# A nanobody against a DUF2147 domain-containing protein

## The starting design and its site

The starting design was a 119-residue nanobody (VHH) directed at a DUF2147 domain-containing protein from Eubacterium sp. All structures and effects described here were computed, by predicting each complex and assessing its interface, and none was measured. Residues are numbered sequentially along each chain, not by an antibody numbering scheme.

Target sequence: MKKLLMGVLVMACVIFMGSKDASAWTTHDTLEIEAGESLTTRTRIGTNYKISVECTGGNIFGGAYAKTTDRQLKGTFLKNGQKDVIWFDEYTFQGNAKADPDDGAYAKACGQSWIRKYRDVGELNFYSR

Starting binder sequence: QVQLVESGGGLVQAGGSLRLSCGASGTSISFSTMGWYRQASGKQRELVASIEVFGGTKYADSVKGRFTISRDNAKNTVYLQMNSLKPEDTAVYYCKAIVYGRGRNDSYWGQGTQVTVSS

Here is the predicted structure of the unmutated complex.
Amino acid sequence: MKKLLMGVLVMACVIFMGSKDASAWTTHDTLEIEAGESLTTRTRIGTNYKISVECTGGNIFGGAYAKTTDRQLKGTFLKNGQKDVIWFDEYTFQGNAKADPDDGAYAKACGQSWIRKYRDVGELNFYSR
Amino acid sequence: QVQLVESGGGLVQAGGSLRLSCGASGTSISFSTMGWYRQASGKQRELVASIEVFGGTKYADSVKGRFTISRDNAKNTVYLQMNSLKPEDTAVYYCKAIVYGRGRNDSYWGQGTQVTVSS
Repeated sequence: MKKLLMGVLVMACVIFMGSKDASAWTTHDTLEIEAGESLTTRTRIGTNYKISVECTGGNIFGGAYAKTTDRQLKGTFLKNGQKDVIWFDEYTFQGNAKADPDDGAYAKACGQSWIRKYRDVGELNFYSR
Repeated sequence: QVQLVESGGGLVQAGGSLRLSCGASGTSISFSTMGWYRQASGKQRELVASIEVFGGTKYADSVKGRFTISRDNAKNTVYLQMNSLKPEDTAVYYCKAIVYGRGRNDSYWGQGTQVTVSS
């Protein structure tokens, strides 16, 4: 009984301390990128965002967009063998906090080659919290 | 080295039309945000129109419905179709490219083309 109570208290303390200091992502969306297609994640409403983009063939563009304006917030262009991580937050929207707290972000990616002779290959991972 | 060259400017009567072109070299515009800016004498340079990588456009309120930005990635060229021109559209028009890269973006400007709209 004393061991169980100590375990519960330790868990409670970790949960309280973890909830403030832990920056766990609450959503995760993945795009598998091939040449000639643009792919889009669903919209996520959050305060902090990350996109992780990796190019494993050809050339890949990945970007982040505000839902209400469809304006590009961030973008990266990668050659084969490169990867990039882009962080942004609610202050990235129009240079300040989001004008609408229900505005959200989505990510979009495509390969550069519109000719099927070369294979653009990569992955975009979109996180929000 | 990225270079942007504007063309298609000139003198036109009010109500007329012009099509500006911006040819890019040293980069592919396919993954650039392209824009047209203008600067009238004695005024600050202002955004006229922009087009993002996936085709999203933005226009200044003063030109909406009259101007159309477009791109031809195969020709590495961006266009501004200007219809129903007014004397207040008189300005030097500049092409801008935002070129994306890993960890940073770079902006490039053309040297400009004069558009003069006579009453």

The binder lay across several target strands and neighbouring loops. Phe31 of its CDR1 rested on the target's Phe61, Phe77, Cys110 and Gln112. In CDR2, Val53 also touched target Phe61, while Phe54 sat among the target's Ser38, Phe61, Tyr65, Lys108, Ala109 and Cys110. The binder's Glu52 and Lys58 faced the target loop carrying Arg71 and Gln72.

From CDR3, Tyr100 lay against the target's Phe61, Gly75 and Thr76 and hydrogen-bonded to its Gln72. Binder Arg102 ran along target Leu78, Gln82 and Asp84, and the backbone of binder Gly103 hydrogen-bonded to that aspartate. Each trial was compared with the parent sequence, meaning the best design up to that point.

## CDR2 and the residues around target Phe61

Trial 1 put serine in place of the binder's Gly56, and computed binding went down. The glycine had made no steady contact with the target, and the variant could not be placed with confidence, so the contacts offered no explanation. The starting design remained the parent sequence.

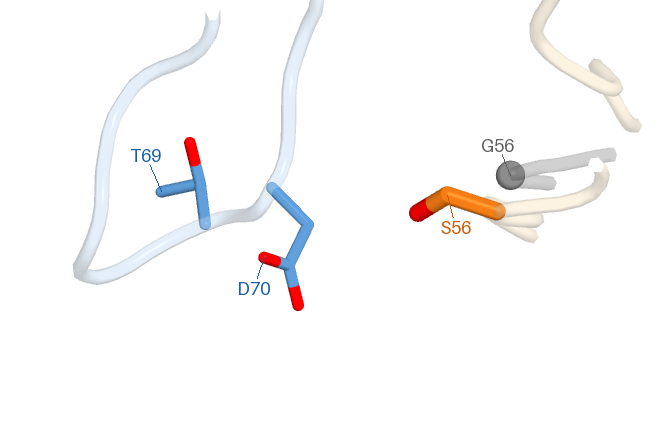
Serine in place of Gly56 near Thr69 and Asp70, with the old side chain gray, the new one orange and the target's residues blue. Each close-up shows one of several predicted models, with close polar atoms joined by dashes; the discussion ignores those that don't recur across predictions.

With proline in place of the binder's Phe54, in trial 2, the modelled interaction became far weaker, and no reliable pose emerged. The phenyl ring had reached from target Phe61 and Tyr65 across to the strand carrying Lys108, Ala109 and Cys110. Proline's small ring probably could not fill that space, and it also restricts the backbone.

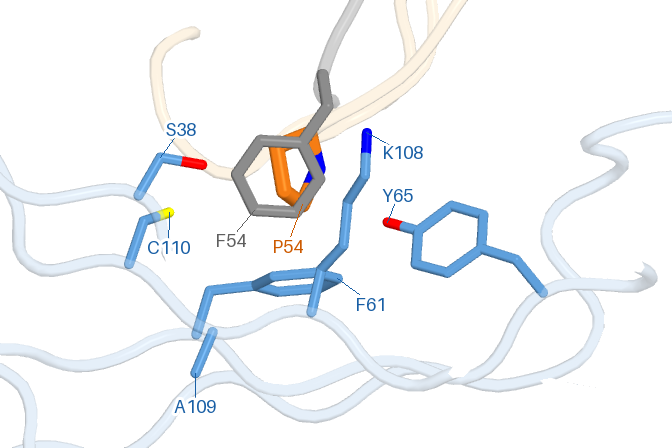
Proline in place of Phe54, with the target's Ser38, Phe61, Tyr65 and Lys108 to Cys110.

Trial 3 combined isoleucine in place of Phe54 with glycine in place of Tyr100, and computed binding fell sharply. The binder's position became uncertain once both rings, which had each touched target Phe61, were gone. Isoleucine is hydrophobic but shorter and branched, and glycine has no side chain with which to pack or reach target Gln72. Either substitution could have caused the loss.

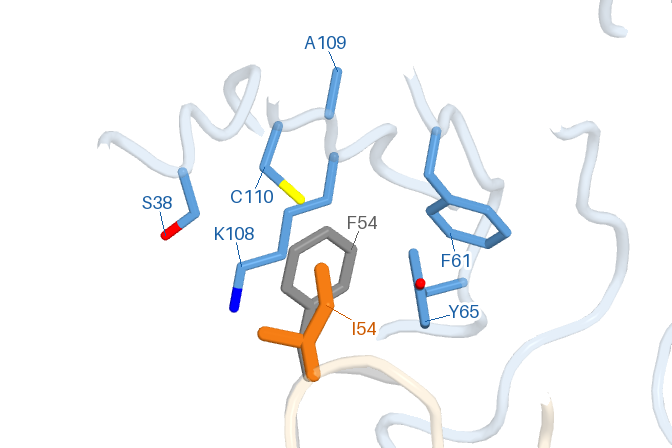
Isoleucine in place of Phe54, laid onto the earlier design's pose beside the target's Phe61, Tyr65 and Lys108 to Cys110.

In trial 4 the binder received proline in place of Phe31 and tryptophan in place of Phe54. The modelled interaction weakened greatly, leaving no dependable pose. Both phenylalanines had lain against the target's Phe61 and Cys110. Proline may have uncovered part of that surface, and tryptophan may have been too large for its site, but the trial could not separate these effects.

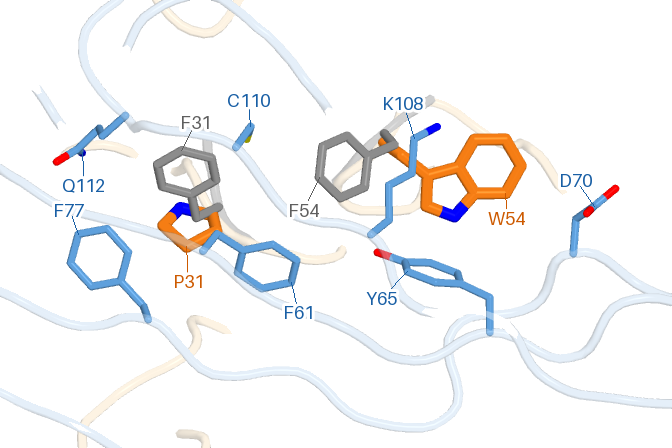
Proline in place of Phe31 and tryptophan in place of Phe54, laid onto the earlier design's pose near the target's Phe61, Tyr65, Phe77 and Cys110.

Isoleucine in place of Tyr100 together with phenylalanine in place of Gly101, in trial 5, lowered computed binding a great deal. This variant also lacked a settled position. Isoleucine could offer neither the tyrosine's flat face nor its hydrogen bond to target Gln72. The glycine had only grazed the target's Thr76, Phe77 and Asp84, and a large ring there may have crowded the strand, though neither substitution was tested alone.

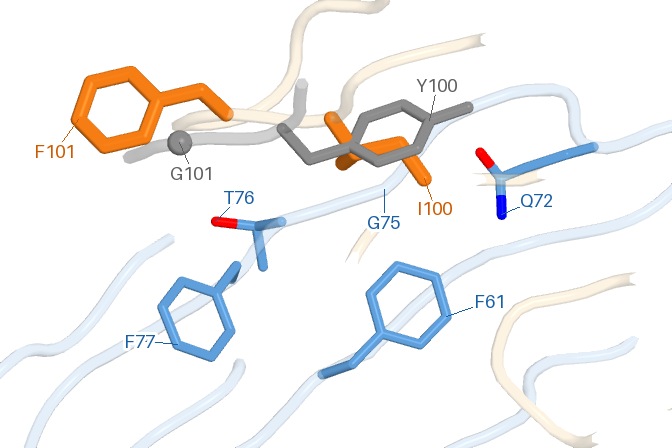
Isoleucine in place of Tyr100 and phenylalanine in place of Gly101, with the target's Phe61, Gln72 and Gly75 to Phe77.

Trial 6 paired histidine in place of Glu52 with threonine in place of Tyr100, and the modelled interaction was much weaker. The complex could not be predicted reliably. Both original binder residues had hydrogen-bonded to target Gln72, the glutamate through that residue's backbone. Threonine has a hydroxyl but probably holds it too close to the main chain to stand in for tyrosine's. The histidine's share of the loss was unknown.

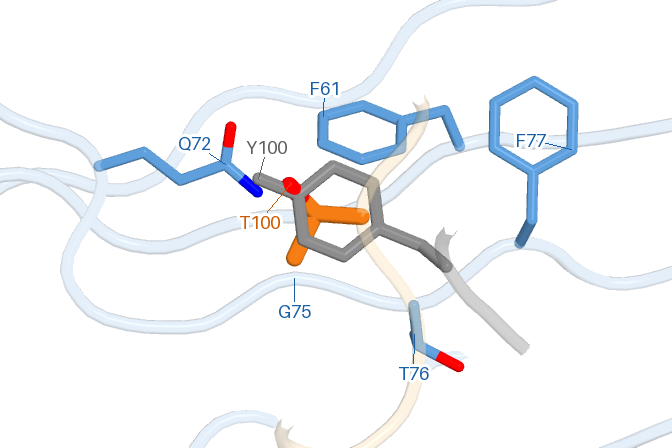
Threonine in place of Tyr100, with the target's Phe61, Gln72 and Gly75 to Phe77.

Trial 7 placed tyrosine in place of the binder's Phe54, and computed binding dropped steeply. A single added hydroxyl was enough to leave the pose in doubt. This suggested a close fit around the ring, with little room or no suitable partner for a polar group at its tip. Nothing from trials 2 to 7 was carried forward.

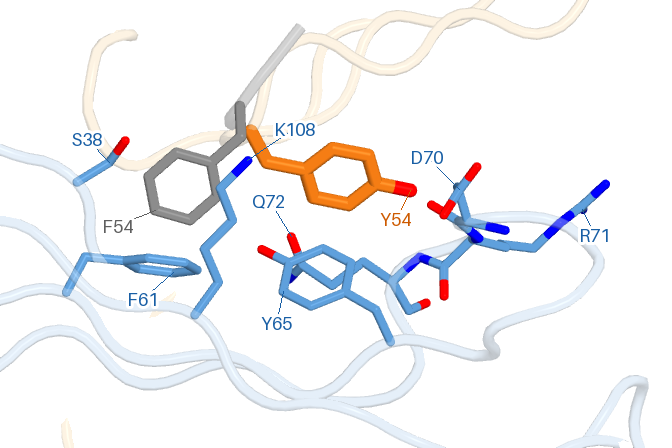
Tyrosine in place of Phe54, laid onto the earlier design's pose among the target's Ser38, Phe61, Tyr65, Asp70 to Gln72 and Lys108.

## The target's Asp70 to Gln72 loop and the adjoining strand

In trial 8, tyrosine in place of Glu52 and asparagine in place of Lys58 made the modelled interaction stronger. The tyrosine lay against the target's Arg71 and Gln72 as the glutamate had, although the hydrogen bond to the Gln72 backbone was gone. The lysine had held a positive charge close to Arg71, whereas the neutral asparagine only brushed that residue.

Relief of charge repulsion was one plausible cause, and a broad aromatic face against the arginine was another. Neither substitution could be credited alone, and both entered the parent sequence.

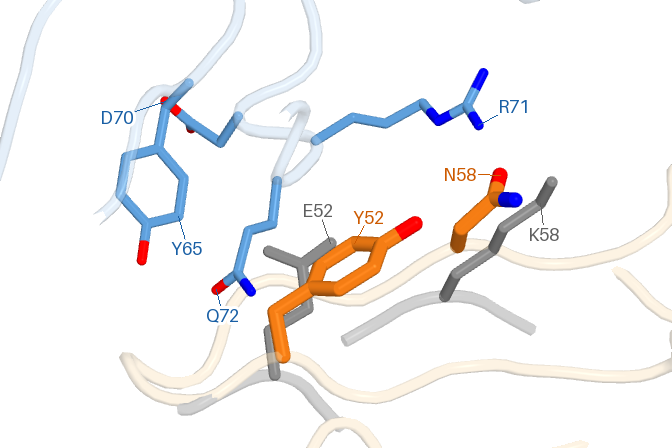
Tyrosine in place of Glu52 and asparagine in place of Lys58, with the target's Tyr65, Asp70, Arg71 and Gln72.

Computed binding went down in trial 9, which had phenylalanine in place of the binder's Tyr100. The ring still sat on the target's Phe61, Gly75 and Thr76 and touched Gln72, but without a hydroxyl it could not hydrogen-bond to the glutamine. That bond therefore appeared to add strength, while the ring was enough to preserve the pose. Tyrosine was retained.

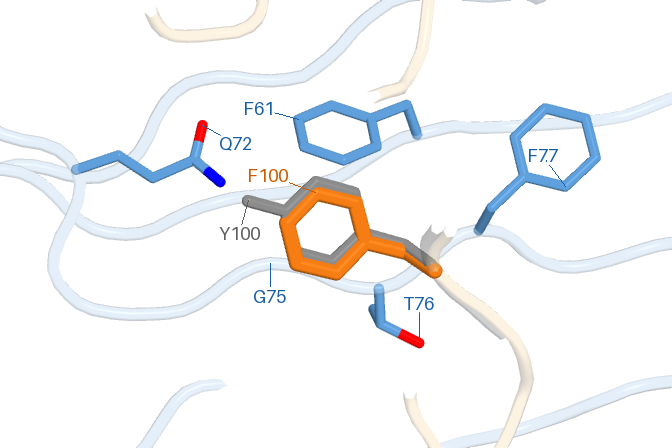
Phenylalanine in place of Tyr100, with the target's Phe61, Gln72 and Gly75 to Phe77.

Trial 10 introduced serine in place of the binder's Gly101, and computed binding went up. Both residues made only glancing contact with the target's Thr76, Phe77 and Asp84, so the contacts did not account for the gain. Serine allows fewer backbone conformations than glycine and may have steadied CDR3. It became part of the parent sequence.

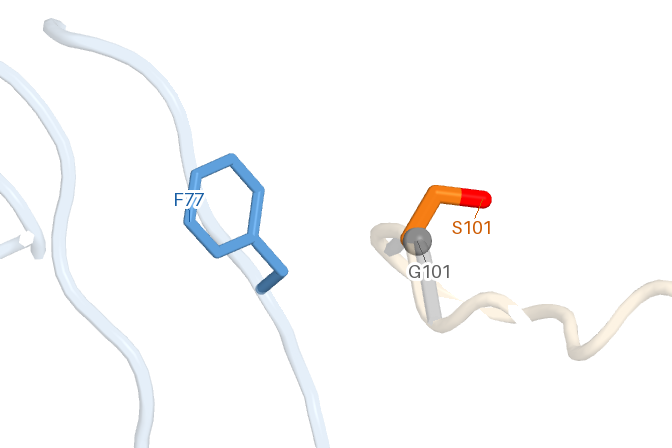
Serine in place of Gly101, beside the target's Phe77.

Trial 11 returned to serine in place of the binder's Gly56, and the modelled interaction grew stronger. In this parent sequence the glycine already lay just within reach of target Asp70. The serine settled against that residue and hydrogen-bonded to its backbone, a suitable role for a short polar side chain, and it was kept.

The same substitution had lowered computed binding in trial 1, before Tyr52, Asn58 and Ser101 were present. Those changes may have positioned CDR2 so that the serine could find a partner. A result in one background did not settle the substitution's value in another.

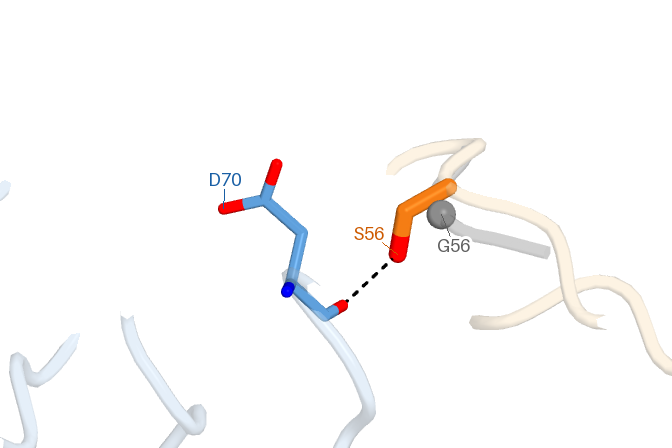
Serine in place of Gly56, beside the target's Asp70.

## CDR3 and CDR1 along the target's strands

Phenylalanine in place of Tyr100 and arginine in place of Gly103 weakened the modelled interaction in trial 12. The phenylalanine again held on to the target's Phe61, Gly75 and Thr76 without the bond to Gln72. The arginine kept glycine's backbone hydrogen bond to target Asp84 but formed no salt bridge with it. Since the phenylalanine alone had been unfavourable in trial 9, the decline could not be pinned on the arginine.

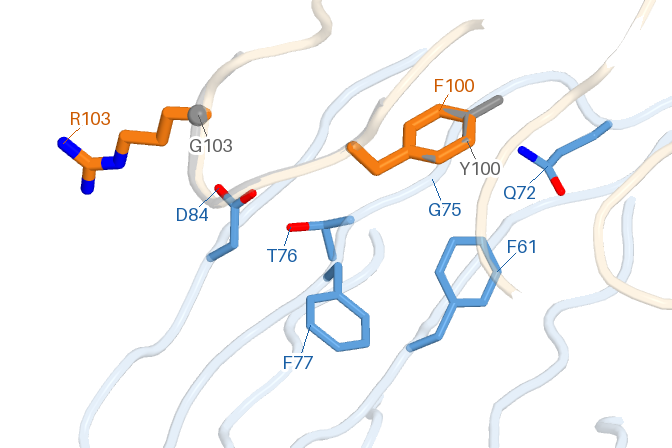
Phenylalanine in place of Tyr100 and arginine in place of Gly103, with the target's Phe61, Gln72, Gly75 to Phe77 and Asp84.

For trial 13 the binder carried tyrosine in place of Asn105, and computed binding went down a long way. The asparagine had merely skimmed target Gly75, yet the variant had no trustworthy pose. So light a contact did not explain the size of the loss. The larger ring may have crowded the target strand or altered the shape of CDR3.

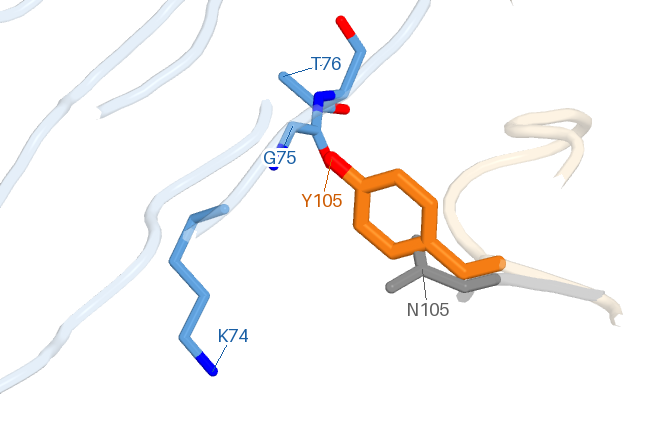
Tyrosine in place of Asn105, laid onto the earlier design's pose next to the target's Lys74, Gly75 and Thr76.

Trial 14 joined aspartate in place of Ser28 with phenylalanine in place of Tyr100, and computed binding stayed about level. The serine, in CDR1, had made no lasting contact, and the aspartate came only lightly against target Gln112. The phenylalanine kept its packing and again lost the hydrogen bond to target Gln72, but the binder's Thr33 now bonded to that glutamine. This new bond, or the aspartate, may have offset the missing hydroxyl. The parent sequence was unchanged.

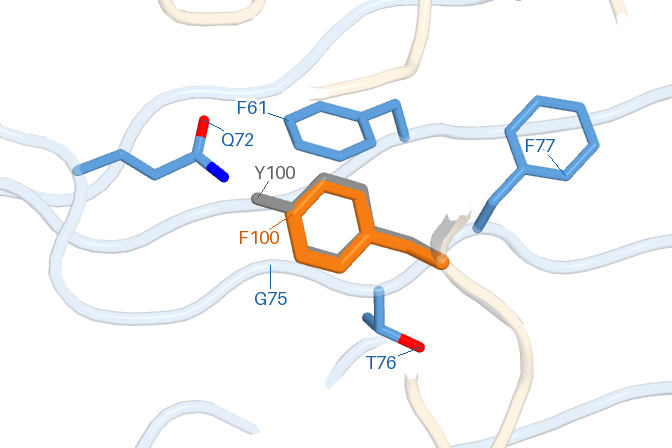
Phenylalanine in place of Tyr100, shown with the target's Phe61, Gln72, Gly75, Thr76 and Phe77.

## The binder side chains facing Phe61 and its neighbours

With leucine in place of Phe54 and leucine in place of Arg102, trial 15 gave a far weaker modelled interaction. No convincing pose was found. In the parent sequence, the arginine had stretched along the target's Leu78, Gln82, Lys83 and Asp84, while its backbone hydrogen-bonded to the backbone of target Phe77. Leucine has less reach and no charge to complement Asp84, and at position 54 it lacks a flat ring. Either change, or both, could have been responsible.

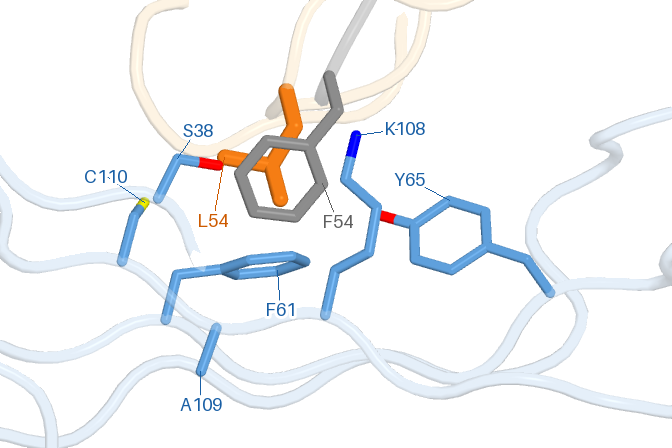
Leucine in place of Phe54, with the target's Ser38, Phe61, Tyr65 and Lys108 to Cys110.

In trial 16, tyrosine in place of the binder's Val53 sent computed binding sharply down. The valine had touched target Phe61, which was also in contact with the binder's Phe31, Phe54 and Tyr100. The variant's placement was unreliable, possibly because another large ring would not fit in that busy region.

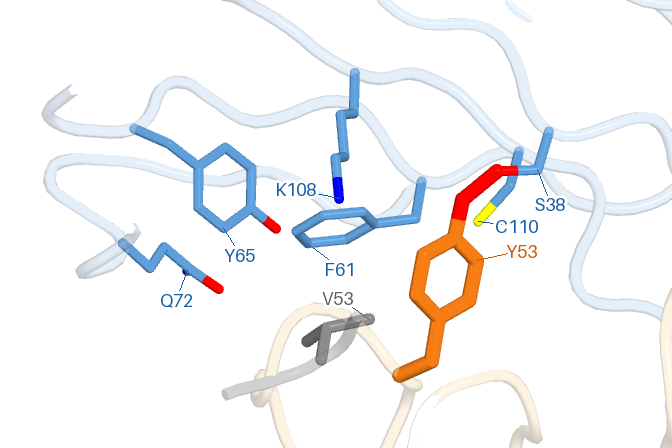
Tyrosine in place of Val53, with the target's Ser38, Phe61, Tyr65, Gln72, Lys108 and Cys110.

The modelled interaction weakened severely in trial 17, with arginine in place of Phe54 and phenylalanine in place of Tyr100. The binder no longer took up a well-defined position. Variants with Phe100 had kept their pose in trials 9, 12 and 14, making the arginine the likelier cause. It would have brought a positive charge into a largely nonpolar site beside target Lys108.

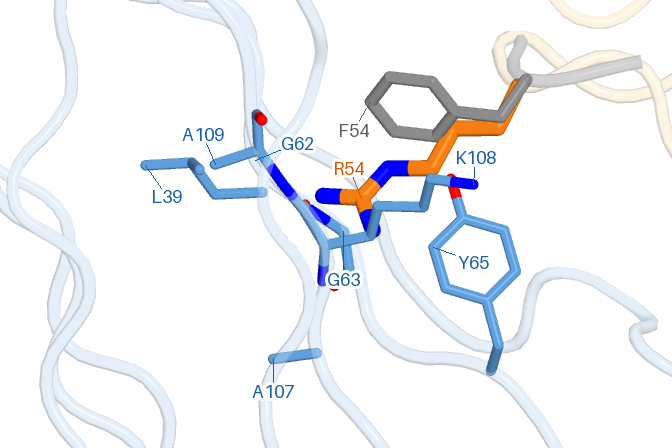
Arginine in place of Phe54, laid onto the earlier design's pose near the target's Leu39, Tyr65 and Ala107 to Ala109.

Trial 18 used arginine in place of the binder's Tyr100, and computed binding was much lower. Here too the pose was uncertain. Arginine can donate hydrogen bonds, but its flexible, charged side chain probably could not reproduce the ring's fit over the target's Phe61, Gly75 and Thr76. None of the substitutions in trials 15 to 18 was adopted.

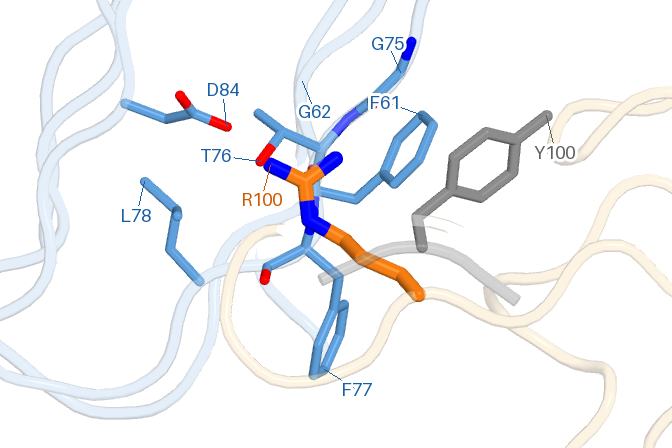
Arginine in place of Tyr100, laid onto the earlier design's pose near the target's Phe61, Gly75 to Leu78 and Asp84.

## The resulting design

The best design overall came from trial 11 and differed from the start by Tyr52, Ser56, Asn58 and Ser101. Its modelled interaction was far stronger than the starting design's, and its interface was predicted with confidence. The original aromatic contacts remained, and in this model the binder's Asn58 lay against target Arg71 and hydrogen-bonded to it.

Final binder sequence: QVQLVESGGGLVQAGGSLRLSCGASGTSISFSTMGWYRQASGKQRELVASIYVFGSTNYADSVKGRFTISRDNAKNTVYLQMNSLKPEDTAVYYCKAIVYSRGRNDSYWGQGTQVTVSS

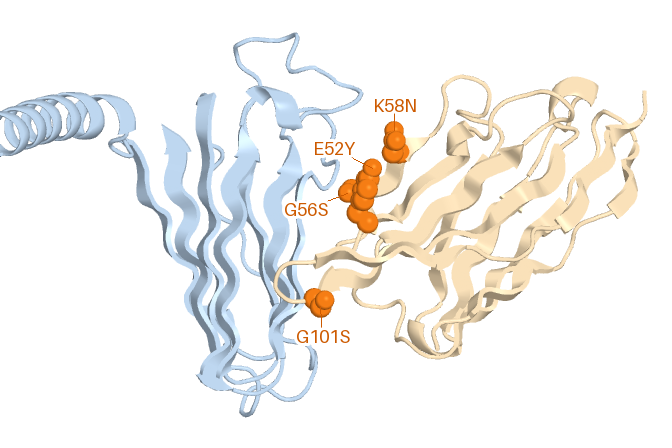
The whole final complex, with the target pale blue, the binder pale orange and the side chains that differ from the start as orange spheres.

## What this target wants from a binder

The predictions favoured a hydrophobic cluster around target Phe61, built from the binder's Phe31, Val53, Phe54 and Tyr100. Every variant that replaced Phe54 had much lower computed binding, although only proline and tyrosine were tested alone. Position 100 did best with an aromatic ring, preferably tyrosine with its hydrogen bond to target Gln72. Compact valine was preferred to tyrosine at position 53, while Phe31 was changed only in a pair.

Along the target's Asp70 to Gln72 loop, the models preferred uncharged side chains able to pack or hydrogen-bond: Tyr52 and Asn58 together, and Ser56 in the improved background. In CDR3 they favoured a small serine at position 101, next to the long Arg102 and the backbone hydrogen bonds from positions 102 and 103 to target Phe77 and Asp84.

The predictions argued against changing the size or polarity of Phe54, removing the ring at position 100, and adding bulky aromatics at positions 53 or 105. With less certainty, because each was changed in a pair, they also disfavoured a large ring at position 101 and a positive charge at position 58, facing target Arg71.